Biochemist: The target is a CENP-V/GFA domain-containing protein: MDFIVGKCLCEQISISITKEAYGATDRTYVCHCKNCRQCGGSLSAVAVIVPISAIQITGEPKMYQDGETDSGTVIQRAFCSNCGSQLYTTSPTMPGVKIIKLGLFDDIPKPSMELYCKERPSWEKPIDGTKQFHAMPTRQS

The starting design is a 71-residue minibinder: GVEEEVDRLSRAERRYILEKEFAQMLGIPVPPEDFPDDVDPEDEQFLIDLMAQLYPYEPPETQVAVERLRQ

Predicted starting complex, target first:
Amino acid sequence: MDFIVGKCLCEQISISITKEAYGATDRTYVCHCKNCRQCGGSLSAVAVIVPISAIQITGEPKMYQDGETDSGTVIQRAFCSNCGSQLYTTSPTMPGVKIIKLGLFDDIPKPSMELYCKERPSWEKPIDGTKQFHAMPTRQS
Amino acid sequence: GVEEEVDRLSRAERRYILEKEFAQMLGIPVPPEDFPDDVDPEDEQFLIDLMAQLYPYEPPETQVAVERLRQ
């Protein structure tokens, strides 16, 4: 079984994903919501939804329990405690998957969709060919 | 009936309901209620297909409850 491997900045944590799961680009997305920006210290999160059975992790991720959601759902955000790299999130709404941060990998597939597009900065353009959700009207108000 | 009320939902309202359900599935914040002007049916079908692929990874108790409601 072939794997694609991503590592945190200090390389103490490695995440291996099967090529089949990593290549499932319909599960790859960009999210512009404020929580994703705060968590990564960036303008968005780029992630892939991966079944747990397709993932192998080495090292000791630390978990942050993020309970600041409107639904009351507690998201667990995994990161490297040594270098701070964001690794993945899990949610009790889909315990069978992990949402893996694609910045850990060298060859990053093009996302199929963008979420929270109204939160994209006005100077940033949509990624060509992606589906746009929670988007601005075609005419600017 | 209930089915007739669902049939009267606008495409934009249906789109928002799908996006809300998808956000809840991912555990990200639910987007504010906004109705997009340009709703592409392929985008709706893409979300429907993706959520169907992800359904088996929800908790077992949720899956059983959904199946019972469909009966």

How does it sit?

Structural biologist: All structures and binding effects here are computed rather than measured. From the binder's second helix, Phe22 rests on target Met113 and Leu115, and Leu26 on target Tyr29 and Ile49. The third helix adds Phe46, Leu50, Leu54 and Tyr57, and the loop between them runs along target Tyr116.

Biochemist: How does proline 31 to tyrosine with proline 59 to phenylalanine stack up against the start?

Structural biologist: Far behind in predicted binding. These loop prolines meet target Tyr116 and His134, and Pro95, respectively. The variant has no reliable placement, perhaps because the loops lose rigidity.

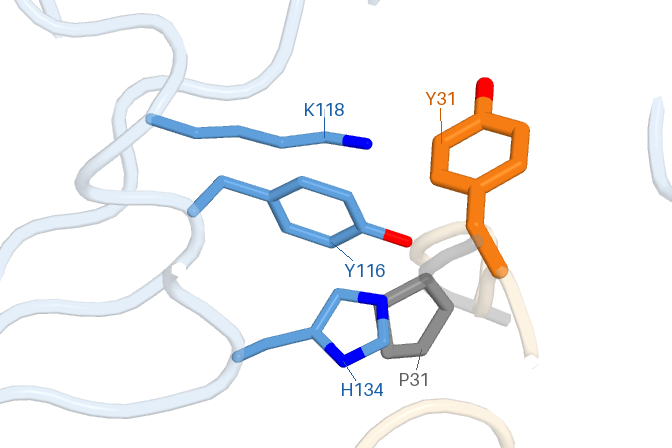
Proline 31 to tyrosine near target Tyr116 and His134, with the old side chain gray, the new orange and target residues blue. Each close-up shows one of several predicted models, with close polar atoms joined by dashes; the description keeps to bonds found in a majority of the models.

Biochemist: True or false: leucine 54 to glutamate with tyrosine 57 to serine leaves binding about equal?

Structural biologist: False; it is predicted to be far worse, with no dependable pose. Leu54 covers target Ile49 and Met94, and Tyr57 covers target Pro51, Gly96 and Val97. Charged or small polar groups probably suit this greasy patch poorly.

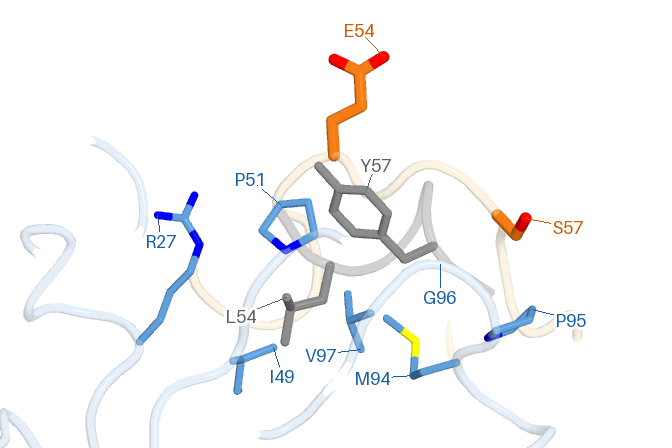
Leucine 54 to glutamate and tyrosine 57 to serine near target Ile49, Pro51 and Val97.

Biochemist: Does binding go down with phenylalanine 22 to asparagine and valine 30 to methionine?

Structural biologist: Yes, predicted binding falls steeply, and the docking becomes uncertain. Val30 bonds to target Tyr116 through its backbone, which methionine could also do, so losing Phe22's hydrophobic ring seems the likelier cause.

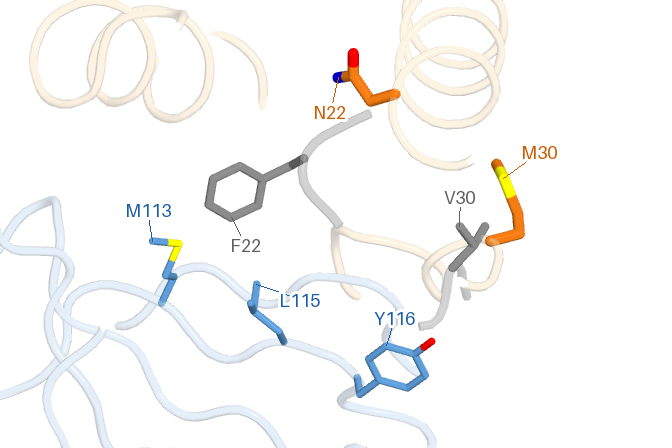
Phenylalanine 22 to asparagine and valine 30 to methionine, laid onto the earlier pose, near target Met113, Leu115 and Tyr116.

Biochemist: Does glutamate 19 to lysine with glutamine 53 to isoleucine make a better or worse binder?

Structural biologist: A far worse one, as modelled, with no trustworthy placement. Glu19, in the second helix, hydrogen-bonds to target His134's backbone, and Gln53, in the third, to target Asp26 and Arg27. Reversing one charge and removing an amide may forfeit those bonds.

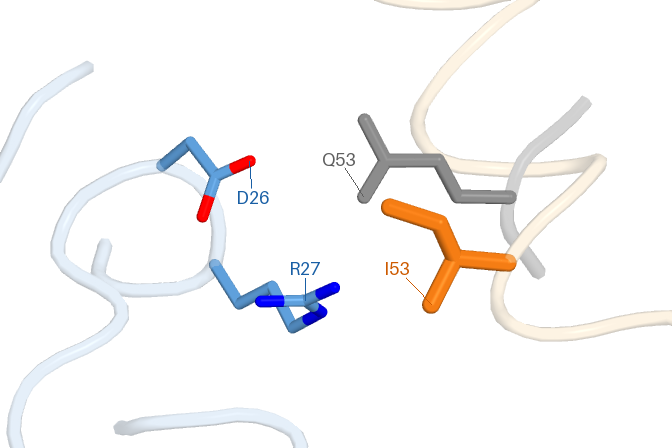
Glutamine 53 to isoleucine near target Asp26 and Arg27.

Biochemist: Would proline 29 to asparagine, aspartate 34 to glutamine and leucine 47 to glycine be preferred?

Structural biologist: No, the start is predicted to bind far better. In the loop, Pro29's backbone bonds to target Tyr116 and Asp34 pairs with target Lys118, while Leu47 touches target Phe133. The variant's pose is unresolved; lost charge and a glycine loosening the third helix could both contribute.

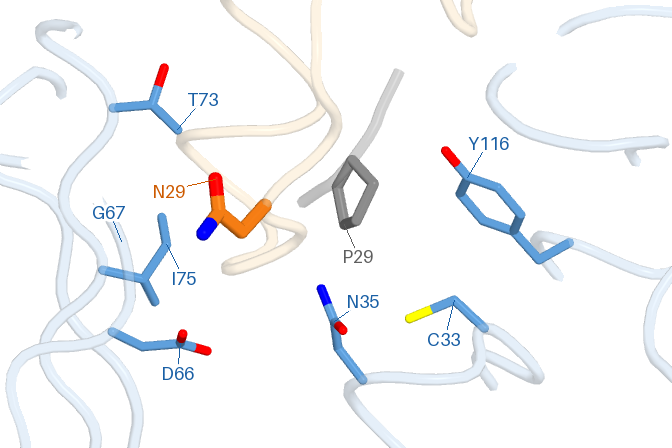
Proline 29 to asparagine near target Cys33 and Tyr116.

Biochemist: Is phenylalanine 46 to tryptophan with glutamate 58 to leucine a gain-of-binding variant?

Structural biologist: Yes, a large predicted gain, making it the current lead. Trp46 keeps target Met113, Lys131 and Phe133 but leaves Asp26. Loop residue 58, formerly grazing the surface, now lies against target Met94. The binder also shifts, moving Arg15 and Glu19 from target Phe133 to Thr138. More hydrophobic coverage may help, though neither substitution can be credited alone.

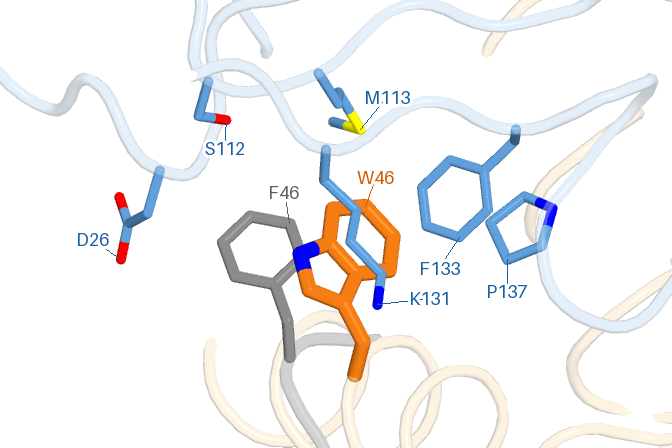
Phenylalanine 46 to tryptophan near target Met113, Lys131 and Phe133.

Biochemist: How do arginine 15 to asparagine, phenylalanine 22 to alanine and leucine 47 to lysine compare with the current lead?

Structural biologist: Far behind, by prediction, with no settled pose. In the lead, Arg15 meets target Thr138, Phe22 target Leu115, Met136 and Pro137, and Leu47 that same proline. Removing the ring and adding charge nearby plausibly spoils this nonpolar cluster.

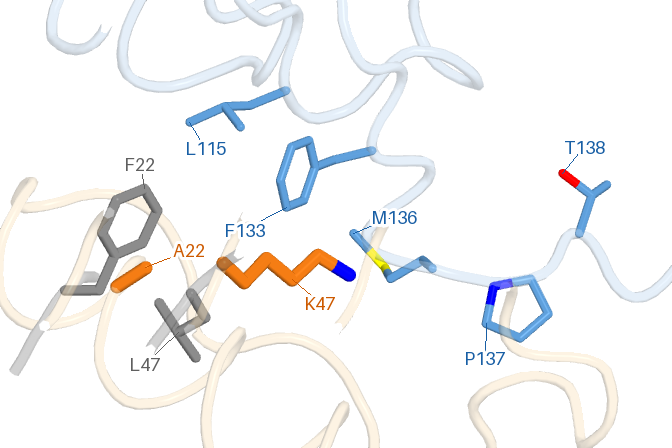
Phenylalanine 22 to alanine and leucine 47 to lysine near target Leu115, Met136 and Pro137.

Biochemist: Lysine 20 to isoleucine, glutamine 24 to lysine and glutamate 44 to alanine leave binding about equal: true or false?

Structural biologist: False; computed binding is far worse. Gln24, in the second helix, hydrogen-bonds to target Ser71, Thr73 and Thr93, whereas lysine only leans on Thr73. Ala44 mostly lets go of target Thr138, and position 20 hardly engages either way. The lost hydrogen bonds may matter most.

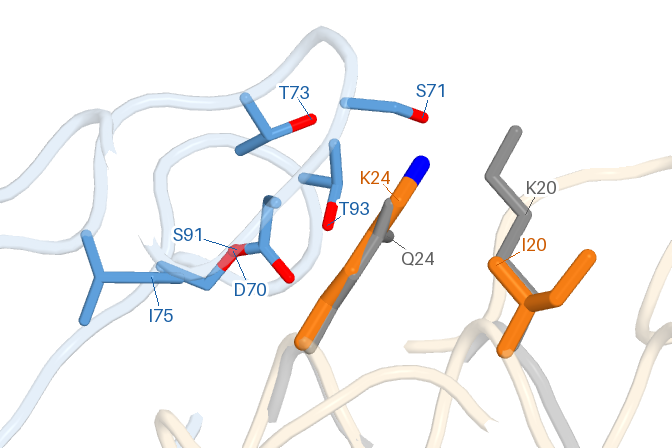
Glutamine 24 to lysine and lysine 20 to isoleucine near target Ser71, Thr73 and Thr93.

Biochemist: Does binding drop with lysine 20 to leucine, leucine 26 to valine and glutamine 53 to tyrosine?

Structural biologist: Yes, sharply in the prediction. The shorter Val26 keeps target Tyr29 but loses Ile49. Tyr53 trades a hydrogen bond to target Asp26 for packing against Arg27 and Pro51, and Leu20 stays clear. Binder Gln24 also loses its bonds to target Ser71 and Thr73; new contacts elsewhere apparently do not compensate.

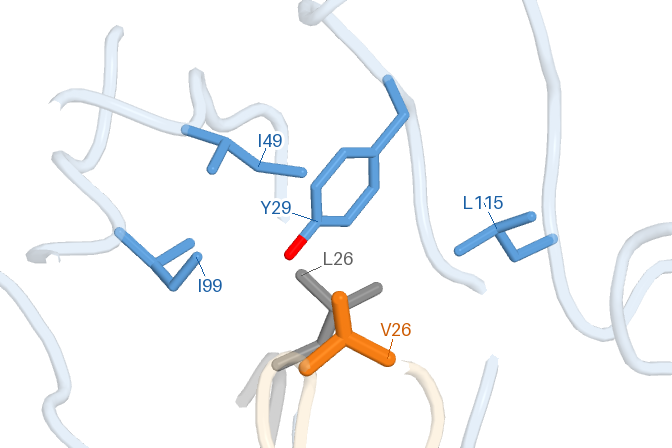
Leucine 26 to valine near target Tyr29 and Ile49.

Biochemist: Better or worse with leucine 26 to isoleucine and leucine 58 to tyrosine?

Structural biologist: Far worse, as predicted binding goes. Ile26 retains target Tyr29 and Ile49 and adds Ile99, while Tyr58 still meets target Met94. Binder Met25 and Leu54 lose some packing, but the contacts do not explain so large a fall.

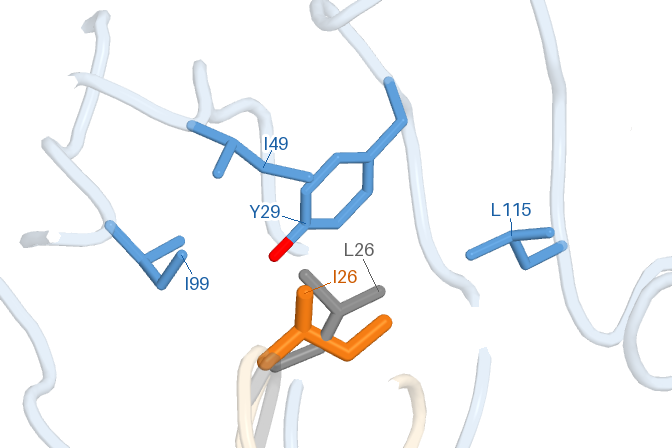
Leucine 26 to isoleucine near target Tyr29, Ile49 and Ile99.

Biochemist: Would leucine 26 to tyrosine with leucine 47 to valine be preferred?

Structural biologist: No, the lead is expected to bind far better, and the variant cannot be placed reliably. Tyrosine may be too bulky beside target Tyr29 and Ile49, and valine too short for target Pro137.

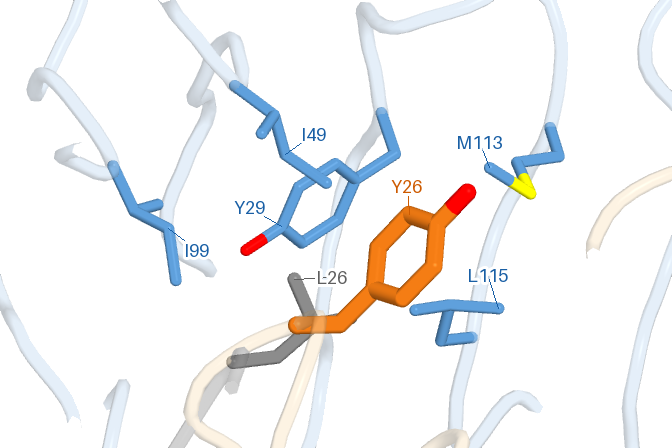
Leucine 26 to tyrosine near target Tyr29 and Ile49.

Biochemist: Do proline 36 to glutamate, aspartate 38 to glutamate and tyrosine 57 to phenylalanine gain binding?

Structural biologist: No, the prediction is neutral, so the lead stays. In the loop, position 36 loses target Arg139, and position 38 its faint touch on target Gln140. Phe57 keeps target Pro51, Gly96 and Val97, suggesting that the ring matters more than the hydroxyl.

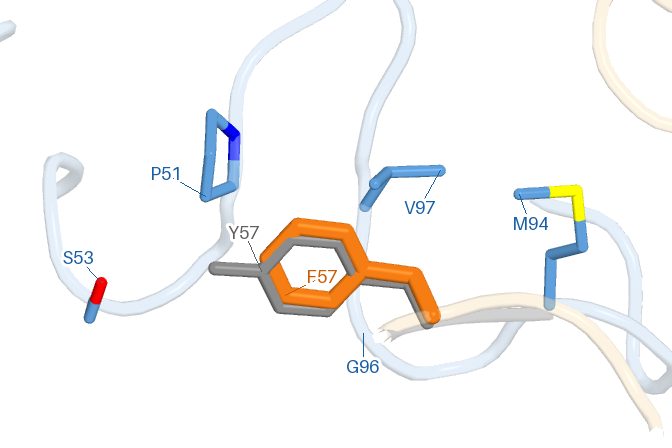
Tyrosine 57 to phenylalanine near target Pro51, Gly96 and Val97.

Biochemist: How do alanine 23 to arginine, aspartate 34 to proline and leucine 58 to lysine stack up?

Structural biologist: Far behind in modelled binding, without a credible pose. Proline cannot keep Asp34's salt bridge, now to target Arg139, and lysine would put charge by target Met94. Arginine may also crowd the second helix where Ala23 skims target Met136.

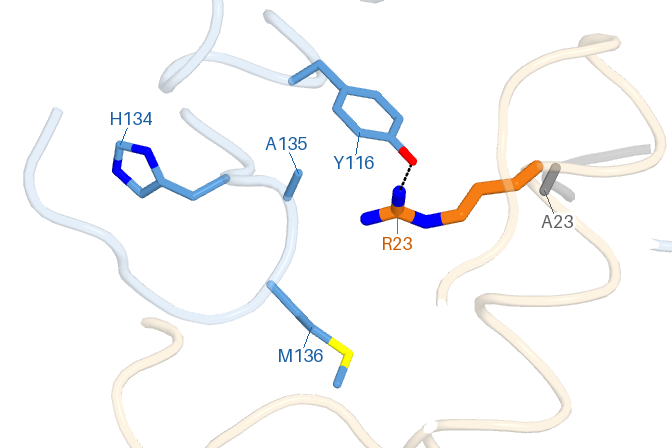
Alanine 23 to arginine near target Tyr116 and Met136.

Biochemist: True or false: glutamate 13 to glutamine, arginine 14 to glutamine and valine 66 to leucine leave binding about equal?

Structural biologist: False; predicted binding improves, and this becomes the current lead. Positions 13 and 14, in the second helix, and 66, in the fourth, make no lasting target contact before or after. Binder Gln53 regains its hydrogen bond to target Arg27, but the contacts offer no direct explanation.

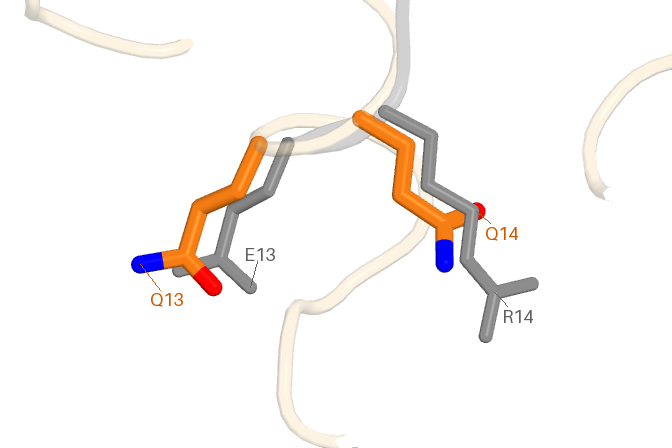
Glutamate 13 to glutamine and arginine 14 to glutamine, with no target residue close enough to draw.

Biochemist: Does binding fall with isoleucine 28 to leucine, aspartate 34 to glutamate and leucine 50 to glutamate?

Structural biologist: Yes, predicted binding falls. Loop residue 28 moves from target Cys33 to Cys31 and Tyr116. Position 34 swaps its salt bridge with target Arg139 for a backbone hydrogen bond. Glu50 only brushes target Arg27 and Met113, where leucine packs, so both ion pairing and burial probably suffer.

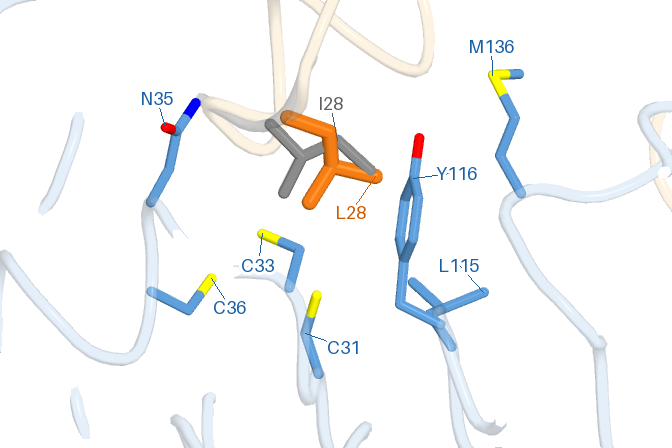
Isoleucine 28 to leucine near target Cys31, Cys33 and Tyr116.

Biochemist: Is the binder better or worse with valine 30 to arginine, glutamine 53 to asparagine and leucine 54 to tyrosine?

Structural biologist: Worse, by prediction. Arg30 loosens contact with target Ser71. Asn53 touches target Arg27 but seems too short for glutamine's hydrogen bonds. Tyr54 keeps target Ile49, bonds to its backbone and reaches Arg27, but gives up Met94.

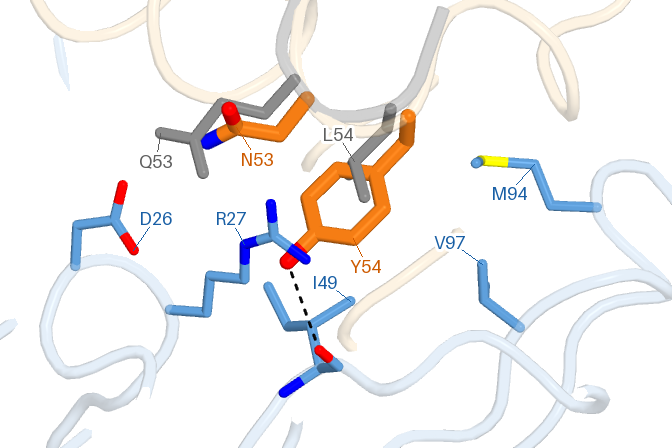
Leucine 54 to tyrosine and glutamine 53 to asparagine near target Asp26, Arg27 and Ile49.

Biochemist: Would glutamine 24 to asparagine with leucine 47 to methionine be preferred?

Structural biologist: No; predicted binding is level, and the lead stands. Asn24 loses target Ser71 but still hydrogen-bonds to Thr73 and adds Ile75. Met47 sits more firmly on target Pro137 and Thr138. The gains and losses may cancel.

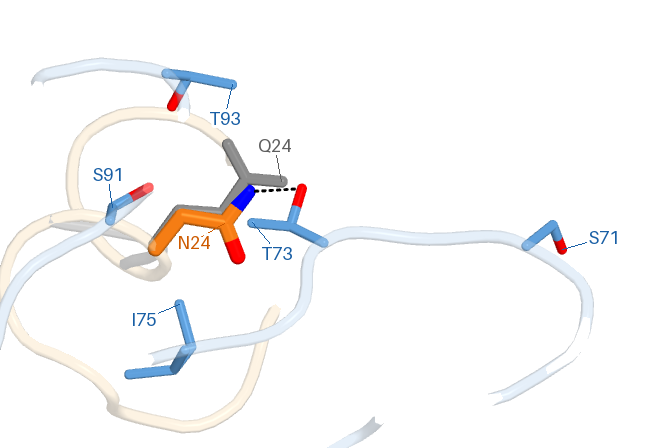
Glutamine 24 to asparagine near target Ser71, Thr73 and Ile75.

Biochemist: Do arginine 15 to leucine, valine 30 to tyrosine and aspartate 43 to serine gain binding?

Structural biologist: No, they are predicted to lose binding. Leu15 keeps target Thr138, and position 30 moves from target Ser71 to Met136. Ser43, in the third helix, lacks aspartate's salt bridge to target Lys131, and binder Pro31 and Pro32 release target Arg139. Either loss could contribute.

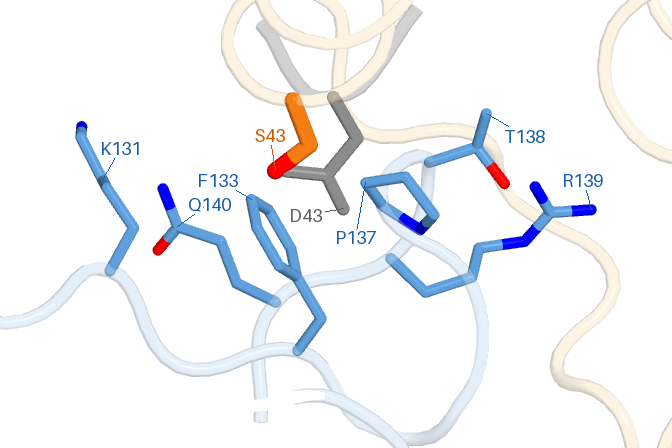
Aspartate 43 to serine near target Lys131, Phe133 and Thr138.

Biochemist: Which design is best overall?

Structural biologist: The one carrying Trp46 and Leu58 together with Gln13, Gln14 and Leu66, predicted to bind far better than the start: GVEEEVDRLSRAQQRYILEKEFAQMLGIPVPPEDFPDDVDPEDEQWLIDLMAQLYPYLPPETQVALERLRQ

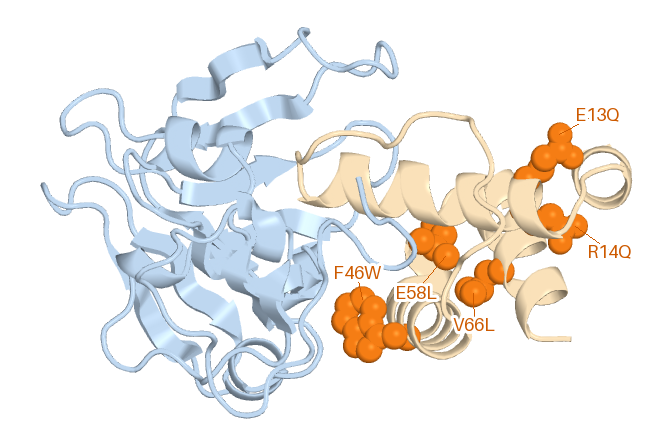
The final complex, with the target pale blue, the binder pale orange and side chains that differ from the start as orange spheres.

Biochemist: What does this target want from a binder?

Structural biologist: The predictions favor a hydrophobic core: binder Phe22 on target Leu115 and Met136, Leu26 on target Tyr29 and Ile49, Trp46 and Leu50 on target Met113, and Met25, Leu54 and Leu58 around target Met94. Binder position 57 takes tyrosine or phenylalanine.

Around that core, they favor polar binder residues: an amide at 24 for target Thr73, glutamine at 53 for target Asp26 and Arg27, and aspartates at 34 and 43 for target Arg139 and Lys131. Since the substitutions come in groups, each preference is an inference. The predictions argue against shrinking binder Phe22, reshaping Leu26, or putting charge at 47, 50, 54 or 58.